# Side-chain substitutions in a nanobody against a DUF6950 protein

The target was a DUF6950 family protein from an unclassified Pseudovibrio, possibly a single domain of it. The site combined one face of a helix with nearby strands and loops rich in arginine and lysine. All structures and binding effects described here were computed, not measured.

Target sequence: MEDKLGKFLSTQVSVEFEWGQSDCLQFLGLWDRFSTGRERTQYLAGICSTEQEALDYLASAGGELALLTKLFGAKHNGEAQRGDIGLIPTPKGLLGGIYTGRLWVSRFPGRGLSYVKTKADHIWRL

Starting nanobody: QVQLVETGGGLVQPGGSLKLSCAASGSISDLALMGWYRQAPGKQRELVATMIDGGYIKSEDSVKGRFTISRDNAKNTVYLQMNSLKPEDTAVYYCNARGEGLEGTDYWGQGTQVTVSS

Folding the sequences together gives this model.
């Protein structure tokens, strides 16, 4: 069987963080497109170019949970599985990520990709 | 704290092969990925190949088809099999690992010299 997530991540390790283009949300949307062919986040590309603008947008959307539910539908009830999208708690707040089967992968300012071992607060199965 | 030790470098003729090893020790359960970089004299360090969660591989175009990265999970060791070596591959090869966490630490080995010369 082909490992779609492994292939996707290999295209992402050198991509730098950029608000509105290669940020945490667009990272999830790129995975969604790669794995399912759907384009659920692309219409939001470029609407924010700074952290403050992103925070303002999140507030107007009702927060991370509301936004991701609007974009990706009903939450998955149960344990995370390789390829799931999730909201994970971090010292910097809730962050969107993709589950590898062991770690949550997120795009984070200054690092490209970050790898976090934690339990997600909310999970979506694509 | 993680320590990375590279072995397997050396002098080899063009067309030859070498297998580099990078053994990780210490708090290795905290590692997210491991890979290989190289630095030729007068040049910046460049990515050669990386092994990212689940065993998949990213390689630079100049080494695709000639270099293969692999991992022995029981020994926490990552290998770089280098075939069809060219003088342009001459460099110090460094093992790199990235720790888990939002701002996980990068770890580097001390490097092993690979010289391809007739």
């Amino acid at each position: 069987m082909e490992d779609k997530l492994g292939k996707f991540l290999s295209t992402q390790v050198s991509v730098e963080f950029e608000w509105g283009q290669s940020d945490c949300l667009q990272f999830l949307g790129l995975w969604d497109r790669f794995s399912t062919g759907r384009e659920r986040t692309q219409y939001l590309a470029g609407i924010c170019s700074t952290e403050q603008e992103a925070l303002d947008y999140l507030a107007s959307a009702g927060g991370e949970l509301a936004l991701l539910t609007k974009l990706f539908g009903a939450k998955h009830n149960g344990e995370a599985q390789r390829g799931d999208i999730g909201l994970i708690p971090t010292p910097k707040g809730l962050l969107g990520g993709i589950y590898t089967g062991r770690l949550w992968v997120s795009r984070f300012p200054g690092r490209g990709l970050s790898y976090v071992k934690t339990k997600a607060d909310h999970i979506w199965r694509l | 704290q993680v320590q990375l030790v590279e072995t397997g470098g050396g002098l080899v003729q063009p067309g030859g092969s070498l297998k580099l090893s990078c053994a990780a020790s210490g708090s290795i359960s905290d590692l997210a990925l491991m890979g290989w970089y190289r630095q030729a004299p007068g040049k910046q360090r460049e990515l050669v190949a990386t092994m990212i969660d689940g065993g998949y591989i990213k390689s630079e175009d100049s080494v695709k088809g000639r270099f293969t990265i692999s991992r022995d999970n029981a020994k926490n060791t990552v290998y770089l099999q280098m075939n069809s070596l060219k003088p342009e591959d001459t460099a110090v090869y460094y093992c790199n690992a990235r720790g888990e966490g939002l701002e996980g630490t990068d770890y580097w080995g001390q490097g092993t010299q690979v010289t391809v010369s007739s």

Numbering runs sequentially along each chain, without an antibody scheme. Substitutions were always in the binder, and each mutant was compared with the reference, the best design up to that point.

## G104->R

G104 in CDR3 hydrogen-bonded through its backbone to target R111. With arginine there, predicted affinity decreased sharply, and the binder could not be placed reliably. A long cation beside R111 may have brought crowding and repulsion.

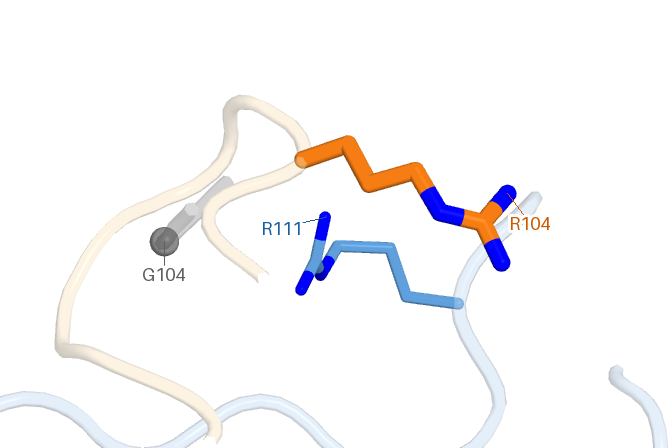
G104->R near target R111, with the old side chain gray, the new one orange and target residues blue. Here and below, any dashes link polar atoms that lie close in one sampled model; some don't hold up in repeat predictions, and the text doesn't count them.

## G104->K

Lysine was next tried at the same glycine beside target R111. The predicted effect was strongly negative, again without a dependable pose. Both replacements were large and positive, so charge, bulk or lost glycine flexibility could be responsible.

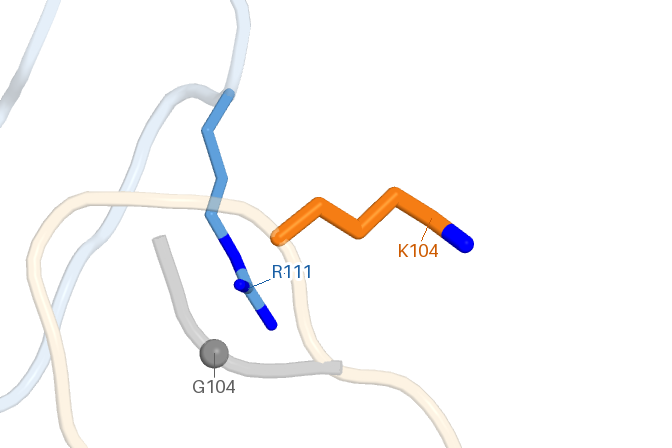
G104->K beside target R111.

## L31->R/L102->F

The backbone of L31 in CDR1 bonded to target R102. Binder L102 in CDR3 rested against target T90, K92 and F108, with a backbone bond to S114. This mutant was predicted to bind far more weakly, and its placement was uncertain. Either added positive charge or an oversized ring might explain it.

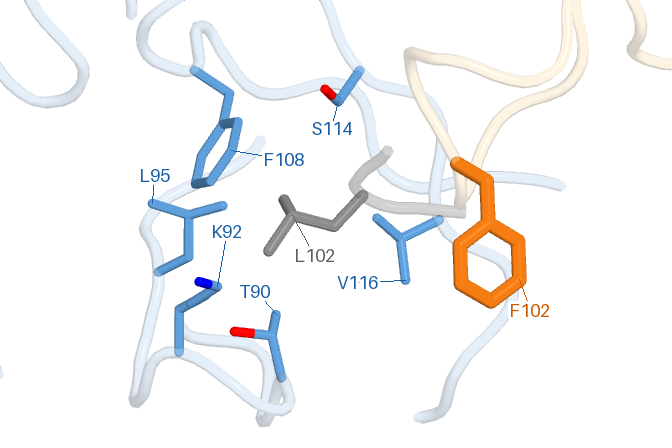
L102->F among target T90, K92, F108 and S114.

## I52->F

I52 in CDR2 touched L9 on the target helix. Phenylalanine left predicted affinity about unchanged, and the reference stayed. The ring reached target S10 and V13 as well as L9, so more contact did not by itself bring a gain.

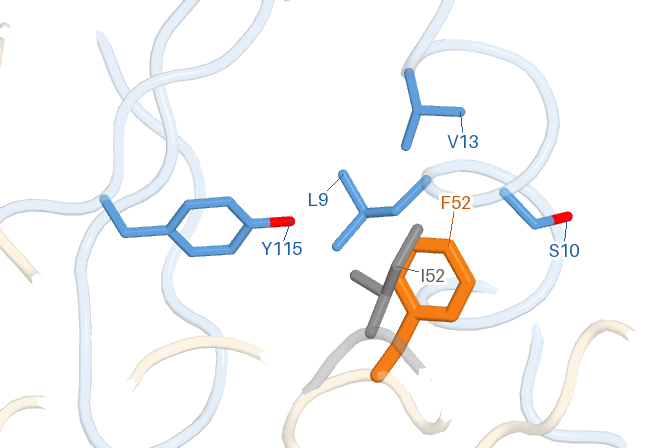
I52->F with target L9, S10, V13 and Y115.

## E103->T

E103 in CDR3 formed a salt bridge with target K92 and lay against F108 and R111. The modelled interaction got weaker with threonine, and no trustworthy pose emerged. A short, neutral side chain probably served this basic patch less well.

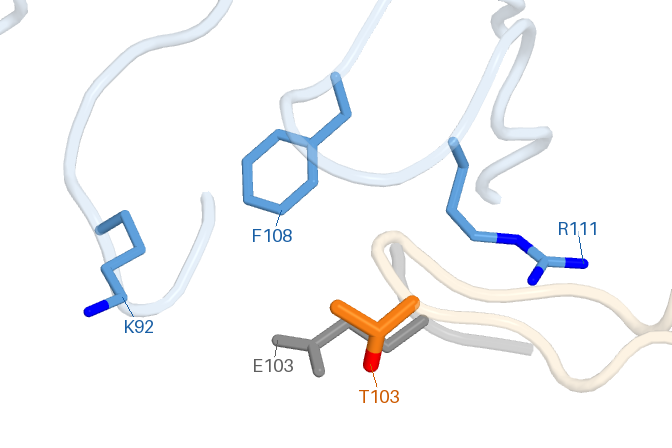
E103->T near target K92, F108 and R111.

## K58->F

K58 in CDR2 leaned on target S10. Phenylalanine was predicted to stabilize the complex, and this mutant became the reference. The ring touched the same serine, so the contacts explained little; shedding a positive charge near a basic target may have helped.

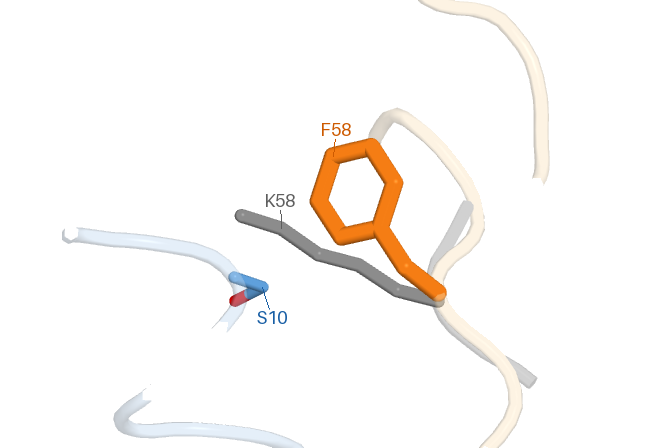
K58->F next to target S10.

## Y56->M

Y56 in CDR2 contacted target G6 and L9 and hydrogen-bonded to the S10 backbone. Predicted affinity increased with methionine, which was kept. M56 only grazed target D3, G6 and K7, but binder A32, L47 and I52 gained contacts with target R102, V13 and T100, respectively, while F58 left S10. Removing the rigid ring perhaps let the binder settle differently.

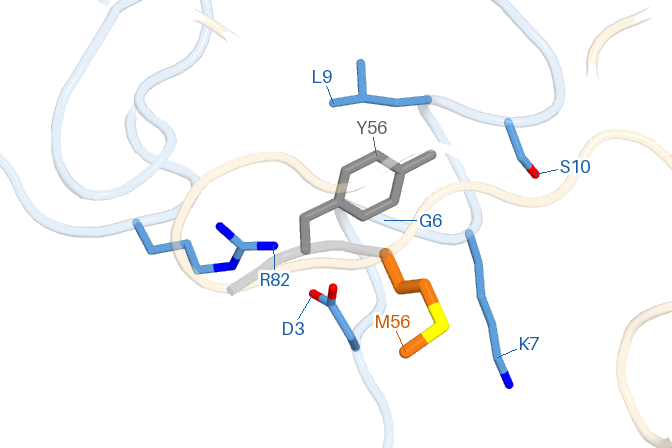
Y56->M with target D3, G6, K7, L9 and S10.

## I52->L/M56->Y

I52 now touched target T100 and Y115, while M56 skimmed the start of the helix. The pair was predicted to destabilize the complex greatly. L52 met target L9, S10 and V13, Y56 met G6, K7 and S10, and contacts with target R102 were lost. Restoring tyrosine plausibly undid the previous gain, though this mutant could not separate the substitutions.

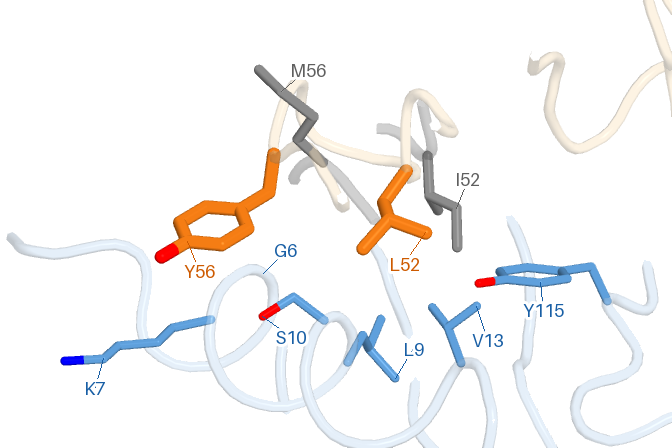
I52->L/M56->Y with target G6, K7, L9, S10, V13 and Y115.

## G55->D/R98->Q

G55 in CDR2 hardly reached target D3 and R82. R98 in CDR3 contacted target Y115 and the L113 backbone, but also lay against the like-charged R111. The mutant was predicted to bind more tightly, and both substitutions were carried forward.

D55 touched target G6 and formed a salt bridge with R82, despite the nearby negative D3. Q98 hydrogen-bonded to target R111. In CDR1, S29 and D30 engaged target K117, and the L31 backbone bonded to target R102. Better charge matching was a likely cause, but neither substitution could be credited alone.

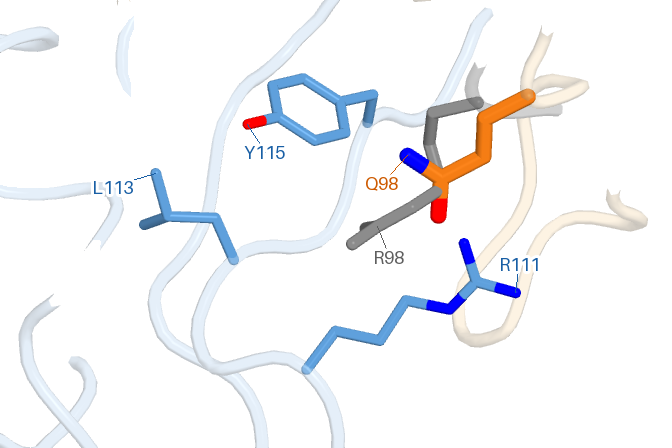
R98->Q with target R111, L113 and Y115.

## A32->P

A32 in CDR1 sat against target Y115. With proline, the predicted effect was negative. P32 kept that contact and added target L103, but binder residues 29 to 31 lost their previous bonds, with D30 switching from target K117 to R102. Proline's constrained backbone may have reshaped the loop.

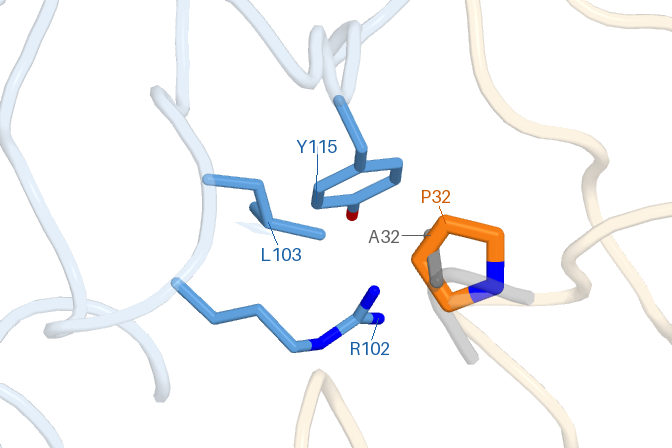
A32->P with target R102, L103 and Y115.

## F58->K/Q98->R

F58 rested on target V13, and Q98 hydrogen-bonded to target R111. Returning both to their starting residues decreased predicted affinity. K58 merely brushed target S10, R98 again faced R111, and the CDR1 bonds to target K117 disappeared. This fitted the idea that added positive charge was unfavorable, without showing which position mattered more.

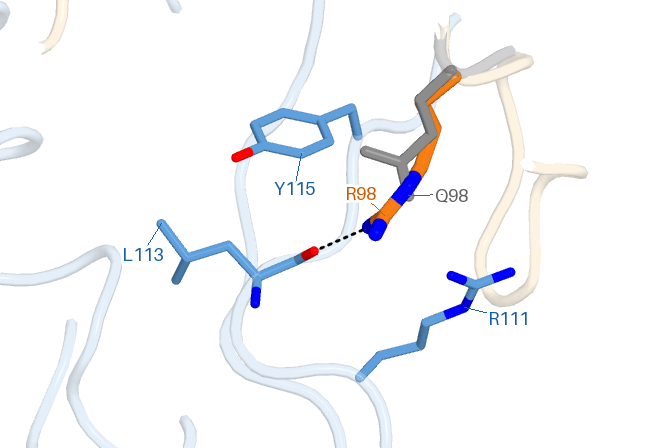
Q98->R with target R111, L113 and Y115.

## G101->S

G101 in CDR3 made a backbone-to-backbone hydrogen bond with target Y115. Serine made the modelled interaction much weaker and left the pose unresolved. Such close approach to a strand may leave no room for a side chain, or require a conformation favored by glycine.

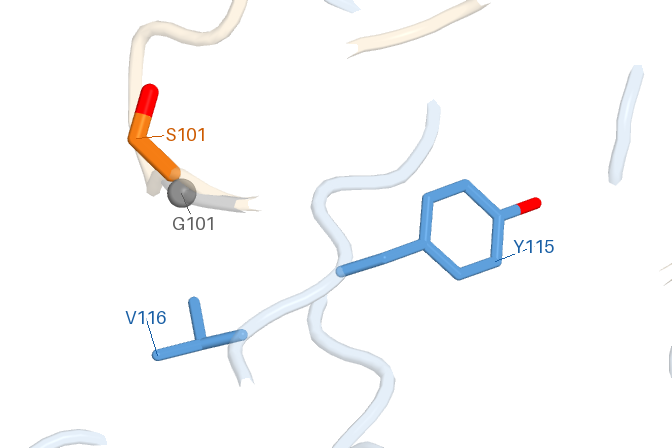
G101->S beside target Y115 and V116.

## S29->L/I57->T

The S29 backbone in CDR1 bonded to target K117, and I57 in CDR2 lay on target L9. Predicted affinity fell steeply. The binder shifted: L29 only grazed target R102, T57 had no lasting partner, and D30 lost its salt bridge. Either disturbing CDR1 or losing a nonpolar contact could have contributed.

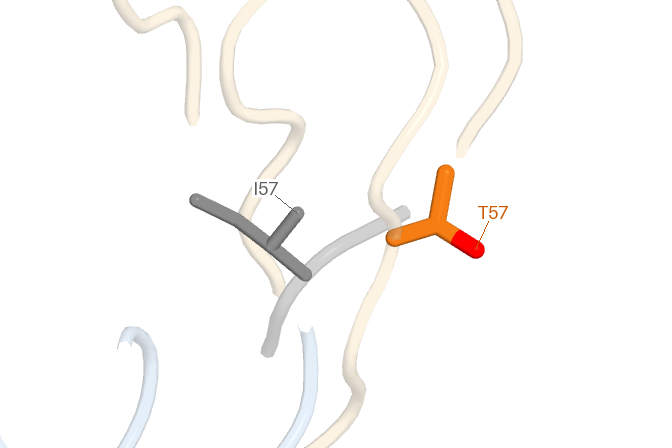
I57->T, with no target residue near enough to be drawn.

## L33->Y

L33 in CDR1 pressed against target Y115. Tyrosine was predicted to destabilize the complex severely. It touched target V13 as well as Y115, but the binder moved and CDR1 lost its bonds to target K117 and R102. The ring was probably too large for the original fit.

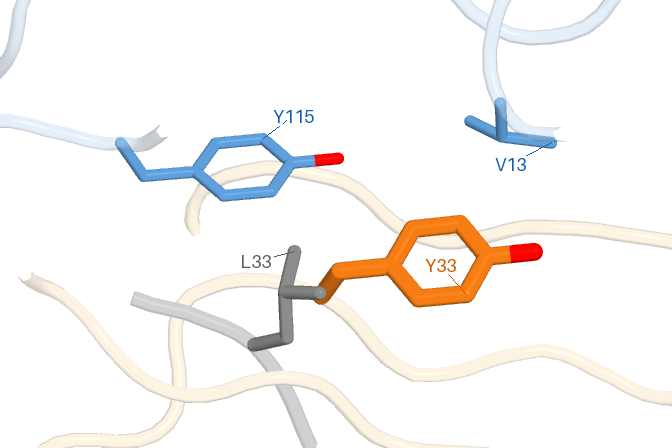
L33->Y with target V13 and Y115.

## D30->E

D30 in CDR1 formed a salt bridge with target K117. The glutamate mutant was predicted to bind more weakly. E30 found no steady partner, and binder S29 and E100 also lost hydrogen bonds to K117. Since the charge was unchanged, side-chain length apparently mattered.

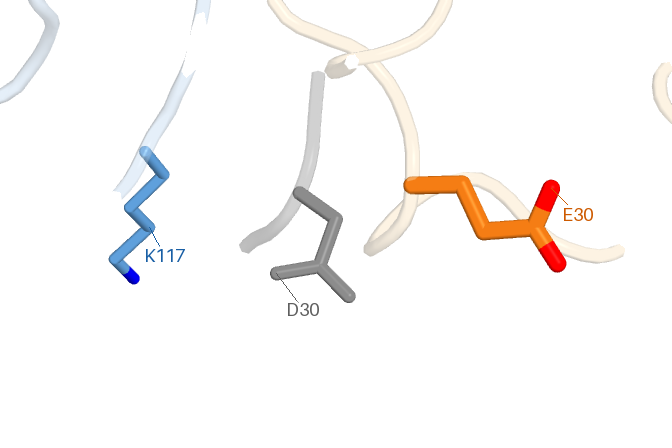
D30->E near target K117.

## L31->Y/I57->A

L31 bonded through its backbone to target R102, while I57 touched target L9. The modelled interaction got weaker. In a shifted pose, Y31 scarcely reached target Y115 and A57 made no consistent contact. Both mutants that shortened I57 lost ground, suggesting that its bulk was useful, although each carried a second substitution.

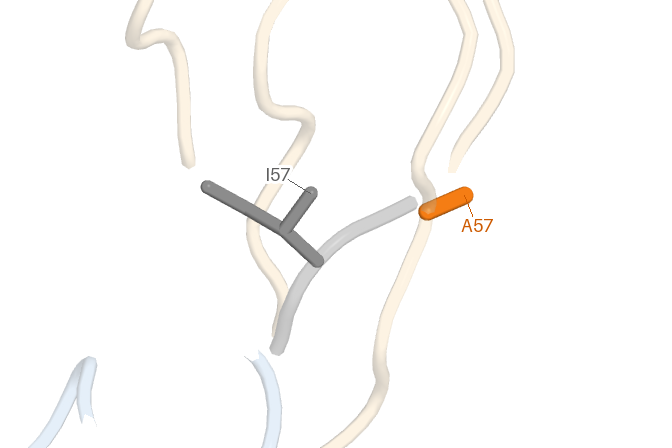
I57->A, with no target residue within drawing range.

## I52->L

I52 lay against target L103 and Y115 in this reference. Leucine increased predicted affinity and was kept. L52 retained only Y115, while binder E103 gained a backbone bond to target R111. Moving the side-chain branch may have eased the fit. The earlier loss with I52->L/M56->Y therefore probably reflected the tyrosine or the different background.

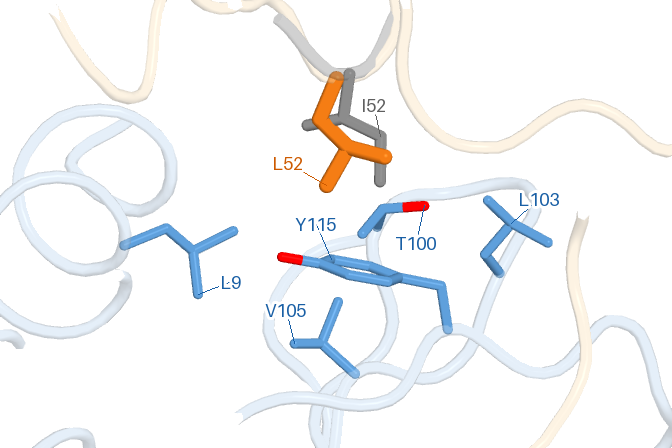
I52->L with target L9, T100, L103, V105 and Y115.

## L52->F

L52 contacted target Y115. Phenylalanine had a strongly negative predicted effect. It added target L103, but the pose changed and CDR1 lost its bonds to target K117 and R102. The ring had been neutral in the starting design, where it faced the helix, so tolerance for bulk here seemed to depend on the surrounding residues.

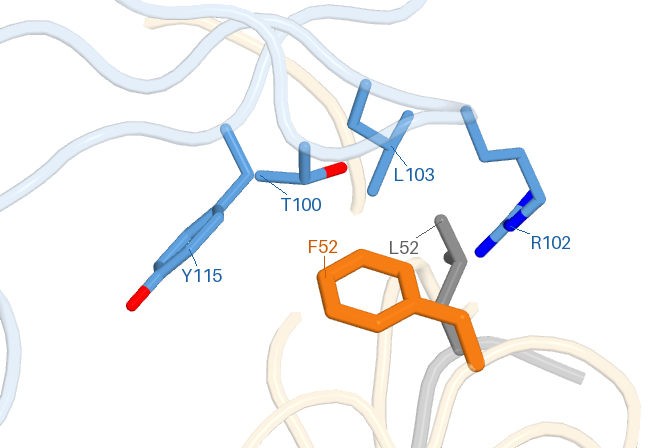
L52->F with target T100, R102, L103 and Y115.

## What the target wants from a binder

The best design carried I52->L/G55->D/Y56->M/K58->F/R98->Q. It had a confidently modelled interface and was predicted to bind far more tightly than the start.

Final nanobody: QVQLVETGGGLVQPGGSLKLSCAASGSISDLALMGWYRQAPGKQRELVATMLDGDMIFSEDSVKGRFTISRDNAKNTVYLQMNSLKPEDTAVYYCNAQGEGLEGTDYWGQGTQVTVSS

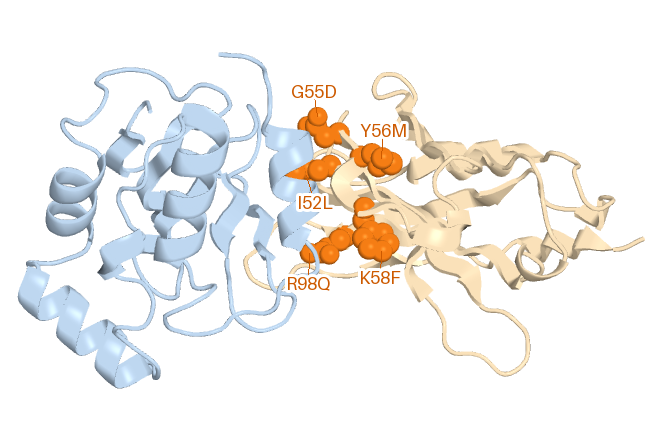
The final complex, with the target pale blue, the binder pale orange and the substituted side chains as orange spheres.

The predictions favored acidic or neutral polar partners for the target's basic residues. Binder D30, D53 and D55 paired with target K117, R102 and R82, while binder Q98 and D106 met target R111. Glutamate was preferred to threonine at binder position 103, although its salt bridge was absent from the final model.

The favored nonpolar surface placed compact binder residues A32, L33 and L52 on target Y115, and binder I57 and F58 on the helix around L9 and V13. Methionine was preferred to tyrosine at position 56. In CDR3, L102 lay against target T90, K92 and F108, while G101 and G104 supplied backbone bonds to target Y115 and R111.

The predictions argued against positive charge near target R111, replacing either of those glycines, rings at binder positions 33 and 52 in the later designs, and proline at 32 or a longer acid at 30. Extra contacts were repeatedly outweighed when CDR1 lost its hold on target K117 and R102.